# Substitutions in a minibinder against cobalt-precorrin-6y C5-methyltransferase

The target is cobalt-precorrin-6y C5-methyltransferase from Enterobacteriaceae.

Target sequence: MIPGISAVQYLCARAGIDMNDMWLTSSHGRAVSFDALAAHRKVAMVTDGRCGPREIAAQLMARGKGHRWMVIGENLAMENERIHWLPVSAVEDEYEMNAVVILDER

Starting binder sequence: MSKEEIRRRVLALLEKTEDPKNRELIRRFLEIVDKAESVEDIRRIGVKYLSNVPVKNPAAVPRNLSEILYP

The two are predicted to dock like this:
Amino acid sequence: MIPGISAVQYLCARAGIDMNDMWLTSSHGRAVSFDALAAHRKVAMVTDGRCGPREIAAQLMARGKGHRWMVIGENLAMENERIHWLPVSAVEDEYEMNAVVILDER
Amino acid sequence: MSKEEIRRRVLALLEKTEDPKNRELIRRFLEIVDKAESVEDIRRIGVKYLSNVPVKNPAAVPRNLSEILYP
């Protein structure tokens, strides 16, 4: 398991996502506003259980960003690692420990 | 988008893919397309399949297949 910035770097490498112009954030403390998250074209974060991919997707949908892509890295670097490529509007599941990248385009 | 259009795009991806592991992943995805009764089922079953693929470079083929499902 690789939490934090290392998890985001790992996910990007596995998913073939360049980190140029990427806004790196975290859901800990809830300091990040969903308005600010929606304003950035390329965002990455580690979720902390209170605010996971489904909640982030719902907040982006509320702001008209359902066409963005969410790349979800579940259980990164573990035997049961899963990597999901979904439109924000198709994110319906709950996920185990994860990091996400949100892309304005594919 | 129809089941037939999805099938056509998956076949096109298979034809331009050279890596044997990636070709096998696409063939298994094509079986899902052929067995499914609707586009809705292809998306539901296909997304679950793609999320469980243990590939060393998942950005290329799983991403391309997801883009076919959600154009």

All structures and binding outcomes here are computed predictions, not measurements.

## 1. V47D

The first candidate carries V47D in the binder's third helix, and it is predicted to boost binding over the starting design. Valine rests against target L86, whereas aspartate only grazes it. Elsewhere, binder S51 gains a backbone-to-backbone hydrogen bond with target I83, and binder Y70 comes to lie against L86. A short, polar side chain may let the helix settle better beside this target strand. This candidate becomes the baseline, the best design so far, on which the next substitution is made.

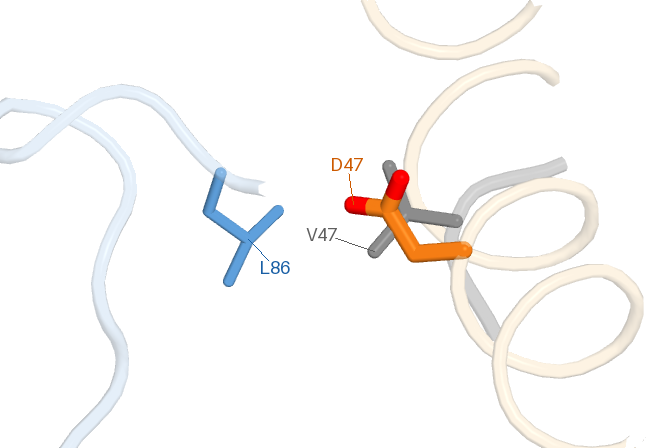
V47D beside target L86, with the old side chain in gray, the new one in orange and the target in blue. Throughout, dashed lines are the polar contacts of just the one model drawn; the discussion ignores those that don't recur across predictions.

## 2. R63V

With R63V, in the binder's fourth helix, predicted binding is reduced. Both side chains contact target W85, but the wider interface loosens: binder S66 stops packing against W85, and the backbones of binder V55 and Y70 lose their hydrogen bonds to target R14 and R106, respectively. Arginine's long, flexible chain and charged tip may support a fit that valine cannot. The baseline keeps R63.

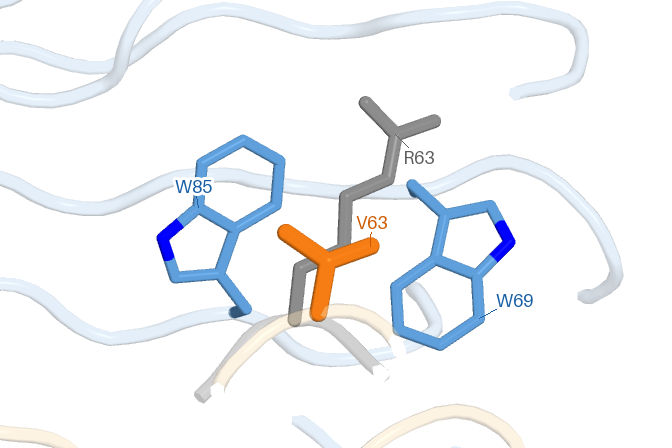
R63V with target W69 and W85.

## 3. R63F

R63F is predicted to diminish binding sharply. Phenylalanine might seem a natural partner for target W85, where arginine lies, yet this candidate cannot be placed reliably on the target. No particular lost contact can therefore be blamed, although the result suggests that a hydrophobic surface is no replacement for arginine here. R63 stays.

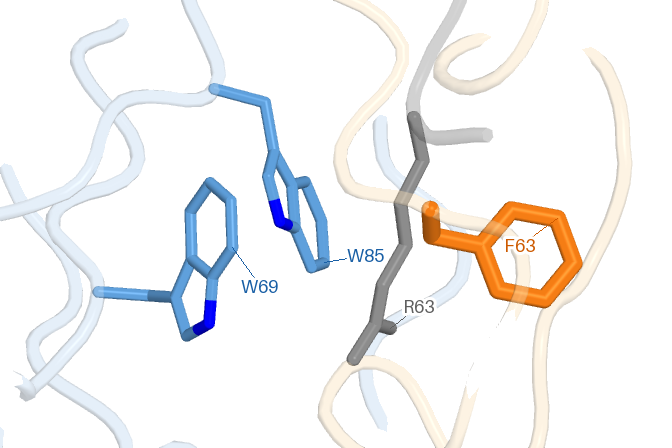
Target W69 and W85 around the R63F substitution.

## 4. P71N

P71N changes the binder's last residue and leaves predicted binding essentially unchanged. The proline backbone forms a hydrogen bond with target R106, while asparagine merely brushes target W69. Binder Y70 also loses its backbone bond to R106. These bonds at the end of the chain seem to contribute little, perhaps because water readily replaces them. The substitution is not carried forward.

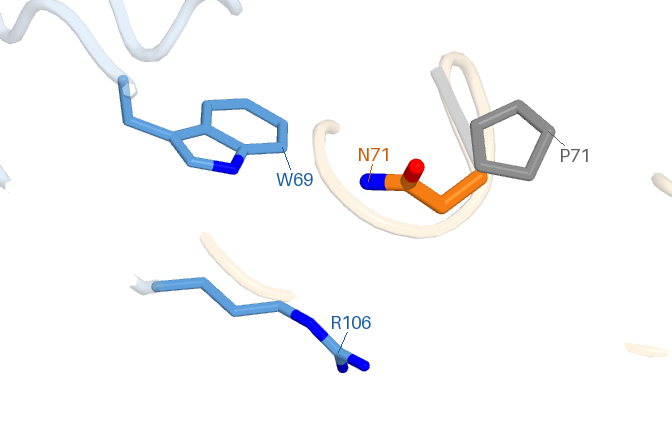
P71N near target W69 and R106.

## 5. E67Y

Predicted binding is about the same after E67Y, in the fourth helix. Tyrosine leans on target W69 just as glutamate does, while binder Y70 gains packing with W69 and binder D47 with target L86. The extra contacts bring no clear benefit. Since a neutral ring does as well as an acid, reaching W69 may matter more than charge at this position. The baseline retains E67.

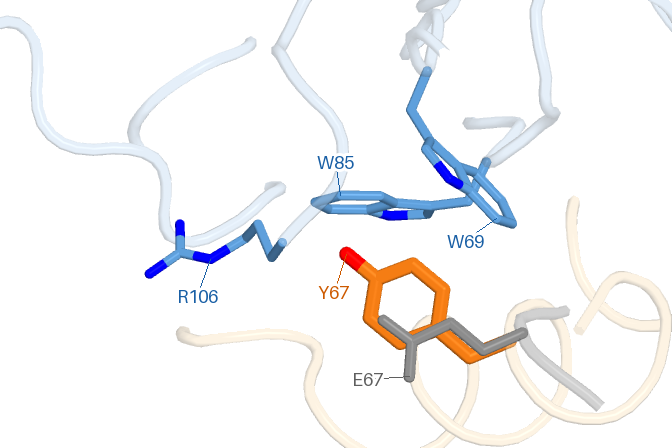
E67Y shown with target W69, W85 and R106.

## 6. K48R

The substitution K48R, in the third helix, is predicted to boost binding. Lysine and arginine both make only glancing contact with target R82, so the position's own contacts do not explain the gain. The differences are nearby, where binder N52 now packs against R82 and binder D47 against target L86. Arginine keeps the positive charge but spreads it over a broader group, which may subtly adjust how the helix sits. This candidate is the new baseline, carrying V47D and K48R.

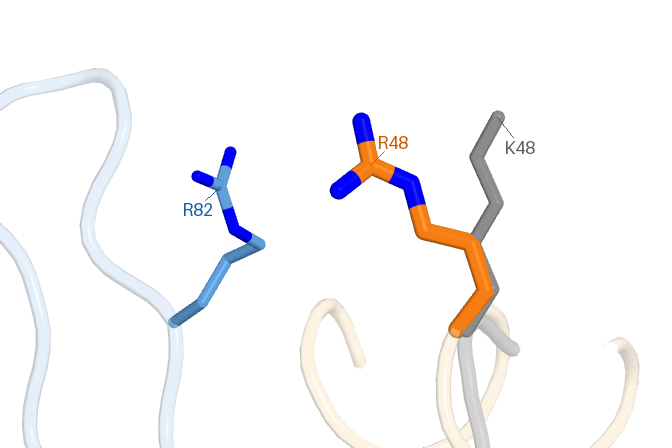
K48R next to target R82.

## 7. D47L

Predicted binding is greatly reduced by D47L. In the current baseline, binder D47 forms a hydrogen bond with target H84 as well as resting on target L86. Leucine could in principle suit L86, but its side chain cannot bond to the histidine, and the candidate has no dependable modelled position on the target. The polar contact is plausibly worth more than added hydrophobic surface, and D47 remains.

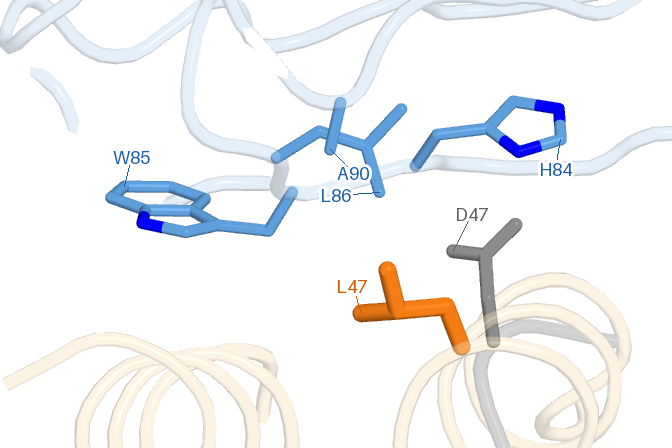
D47L among target H84, W85, L86 and A90.

## 8. P58Q

P58Q, in the loop between the binder's third and fourth helices, is predicted to diminish binding severely. Proline has no consistent target contact in the baseline, and the glutamine candidate yields no trustworthy complex, so contacts offer no explanation. Proline restricts the backbone, and it may hold this loop in a shape that presents the residues on either side to the target. The baseline keeps it.

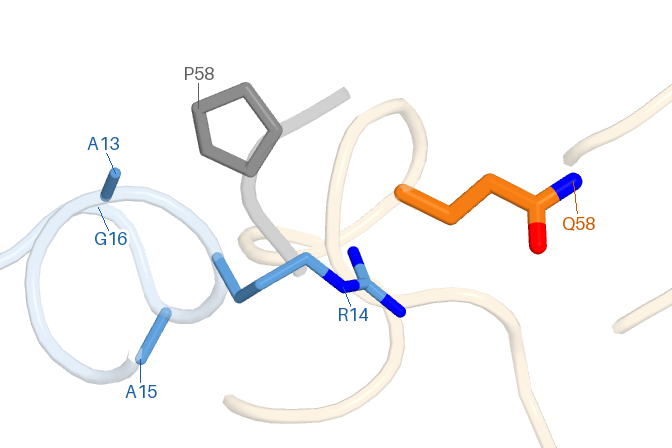
P58Q laid onto the baseline's pose, with target A13, R14, A15 and G16.

## 9. D47Y

When the candidate carries D47Y, predicted binding is much reduced. Aspartate bonds to target H84 and touches target L86, but with tyrosine the binder's placement becomes uncertain. Tyrosine can form hydrogen bonds, though its hydroxyl sits at the far end of a large ring and carries no charge. It probably cannot reproduce the short-range interaction of aspartate, which is retained.

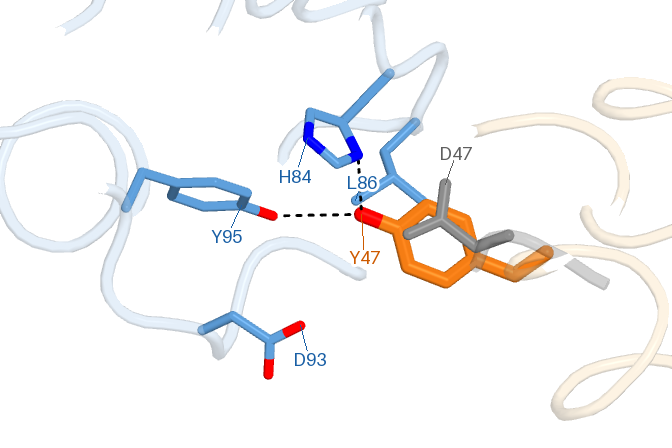
D47Y with target H84, L86, D93 and Y95.

## 10. R48Y

R48Y is predicted to diminish binding. Tyrosine, like arginine, only skims target R82, and binder N52 even gains a hydrogen bond to that residue. The contacts thus do not account for the decline. Together with the lysine result, it suggests a preference for arginine itself that neither bulk nor positive charge alone satisfies. R48 stays in the baseline.

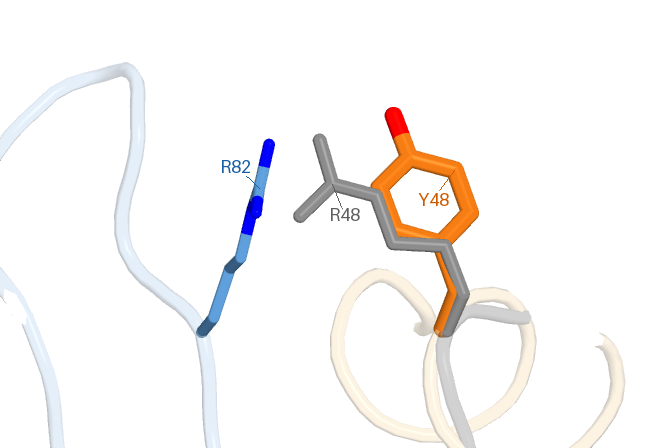
R48Y alongside target R82.

## 11. R63H

For R63H, predicted binding is steeply reduced. Histidine still lies against target W85, as arginine does, and no lost contact accounts for the drop. Valine, phenylalanine and histidine are all shorter than arginine, and none is reliably positive. A reasonable inference is that this position benefits from reach, charge or both, since a cationic group can interact favorably with a tryptophan ring. The baseline is unaltered.

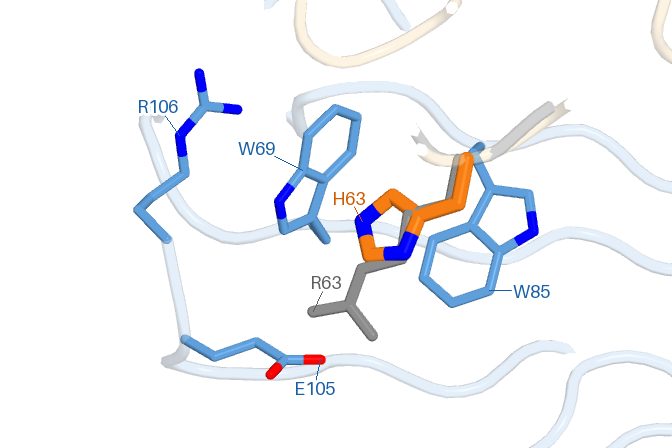
R63H in the neighborhood of target W69, W85, E105 and R106.

## 12. L50E

The third-helix substitution L50E is predicted to diminish binding heavily. Leucine has only marginal contact with target I83, yet with glutamate no reliable complex emerges. The slight contact does little to explain so large an effect. Leucine may support the binder's own packing, or a charge may be costly in partly buried surroundings. L50 is kept.

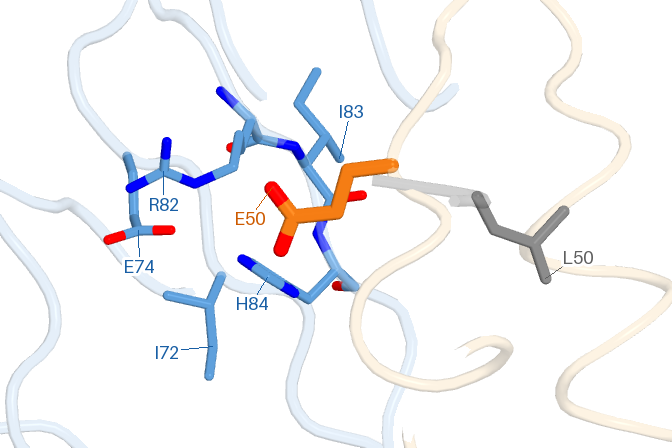
L50E superposed on the baseline's pose, with target I72, E74, R82, I83 and H84.

## 13. E67D

E67D shortens a side chain by one carbon, and predicted binding is strongly reduced. Glutamate packs against target W69, whereas aspartate leaves it to contact target R106 and form a salt bridge there. Binder R63 also picks up contact with R106. Glutamate and tyrosine both reach W69 and fare alike, so losing that packing is the likeliest cause. A new salt bridge need not compensate, especially where water competes for the charges. E67 remains.

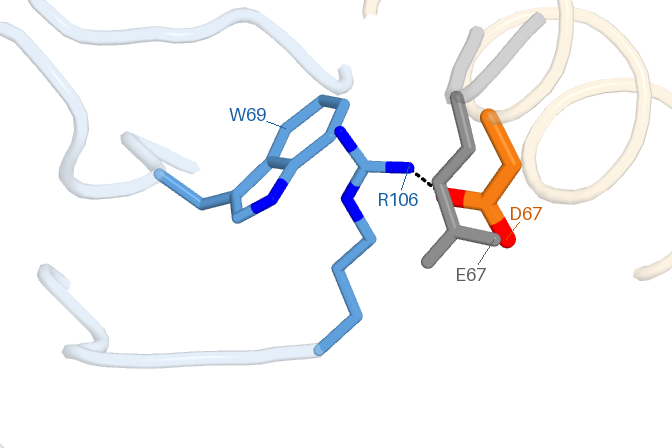
E67D with target W69 and R106.

## 14. D47Q

D47Q is predicted to diminish binding markedly. Glutamine keeps the contact with target L86 but lacks the hydrogen bond to target H84, and binder N52 no longer packs against target R82. Polarity alone is apparently insufficient. Aspartate outperforms valine, leucine, tyrosine and glutamine, which points to its short reach and negative charge as a good match for the histidine. The baseline holds on to D47.

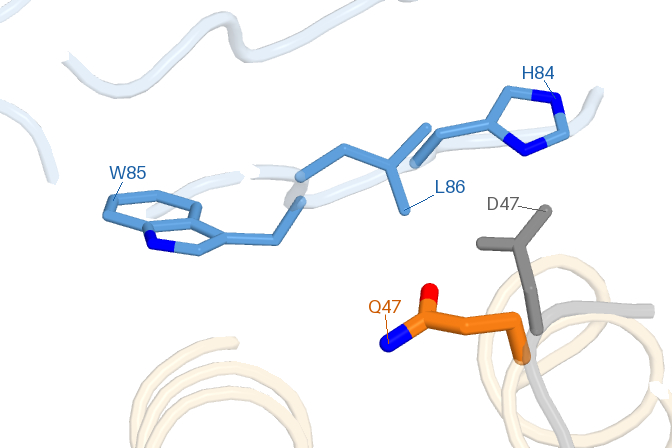
D47Q beside target H84, W85 and L86.

## 15. S66Y

With S66Y, in the fourth helix, predicted binding is greatly improved. Serine touches target W69 and W85 and forms a hydrogen bond with the W85 backbone. Tyrosine gives up that bond and the W69 contact, and instead lies along target H84, W85 and L86, while binder D47 stops packing against L86. The broad ring probably covers this aromatic and hydrophobic stretch well enough to outweigh those losses. The candidate becomes the baseline, adding S66Y to V47D and K48R.

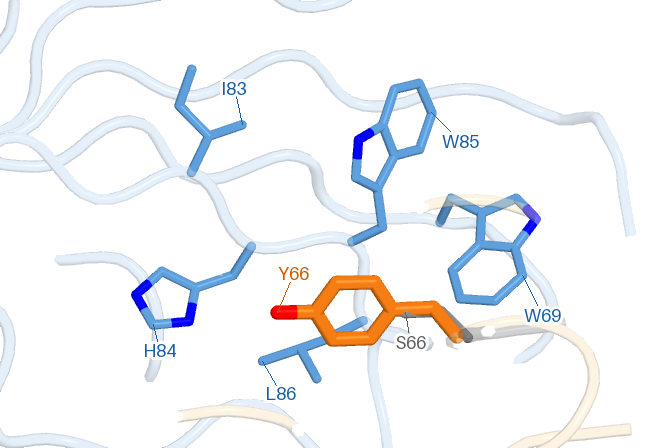
S66Y with target W69, I83, H84, W85 and L86.

## 16. R48M

Predicted binding is reduced with R48M. In this baseline, the backbone of binder R48 forms a hydrogen bond with target R82, whereas methionine has only a faint contact there. Methionine has the same backbone groups, so the side chain presumably acts indirectly, perhaps by positioning the helix. As with lysine and tyrosine, another long side chain does not match arginine, and R48 is retained.

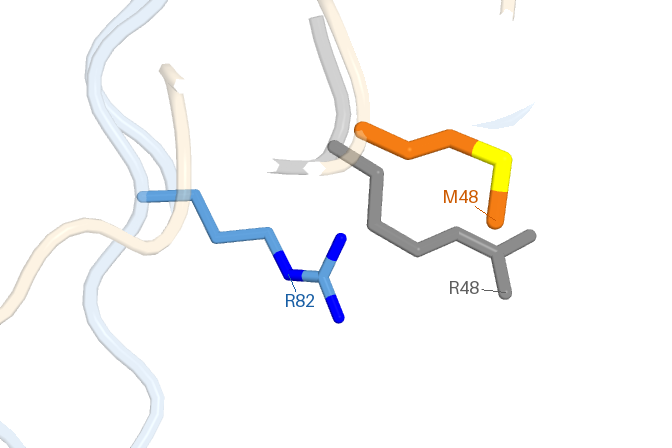
R48M near target R82.

## 17. Y66K

Y66K is predicted to diminish binding drastically. Tyrosine spans target H84, W85 and L86, but the lysine candidate has no reliable placement on the target. Lysine offers a thin, flexible chain in place of a flat ring, and it may bring a charge into a sheltered part of the interface. That would fit with small, neutral serine being tolerated and tyrosine being preferred. The baseline keeps Y66.

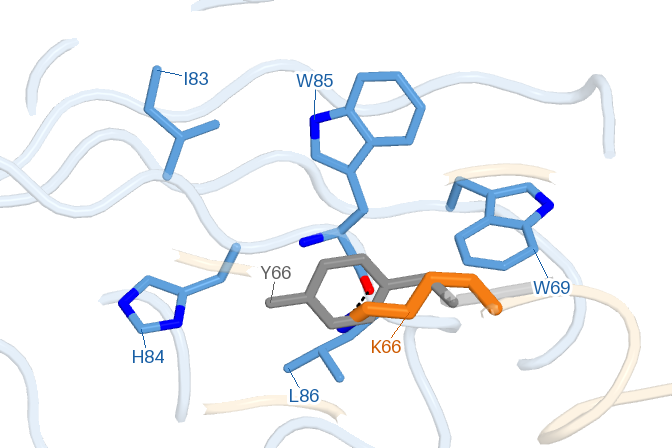
Y66K among target W69, I83, H84, W85 and L86.

## The best design and what the target wants

The best design combines V47D, K48R and S66Y. Its predicted binding is greatly improved over the start, and its interface is modelled with confidence.

Final binder sequence: MSKEEIRRRVLALLEKTEDPKNRELIRRFLEIVDKAESVEDIRRIGDRYLSNVPVKNPAAVPRNLYEILYP

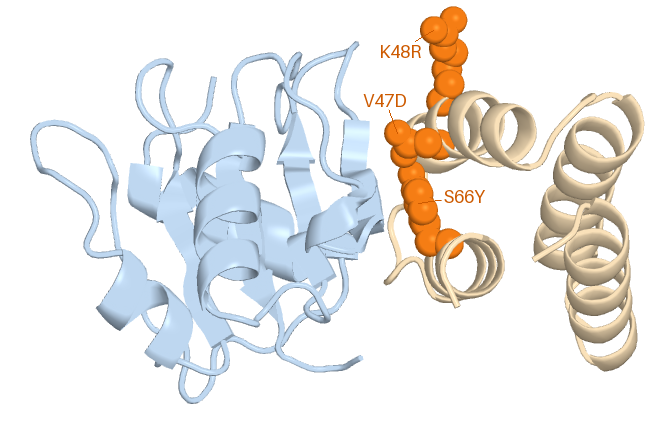
The whole final complex, with the target in pale blue, the binder in pale orange and the side chains that differ from the start as orange spheres.

The predictions favor a binder that follows the target strand from R82 to P87, with polar contacts from its third helix and packing from its fourth. On the polar side, they favor aspartate at binder position 47, bonded to target H84, and arginine at 48, whose backbone bonds to target R82. Binder S51 bonds to R82, packs against R82 and H84, and pairs its backbone with target I83, while binder N52 rests on R82.

On the packing side, the largest predicted gain comes from tyrosine at binder position 66, lying across target H84, W85 and L86. Position 63 does best with arginine against target W85, and position 67 needs a side chain long enough to reach target W69, with glutamate and tyrosine serving equally. At the edges, binder Y70 covers target L86, P87 and A90 and bonds through its backbone to R106, and the backbone of binder V55 bonds to target R14. These residues, like S51 and N52, are never varied, so their side-chain preferences are untested.

The predictions also favor keeping binder L50 and P58, the latter touching target G16 in the final complex, while position 71 tolerates asparagine. They argue against hydrophobic or longer neutral side chains at 47, replacing arginine at 48 or 63, glutamate at 50, glutamine at 58, lysine at 66, and trading the W69 contact at 67 for a salt bridge.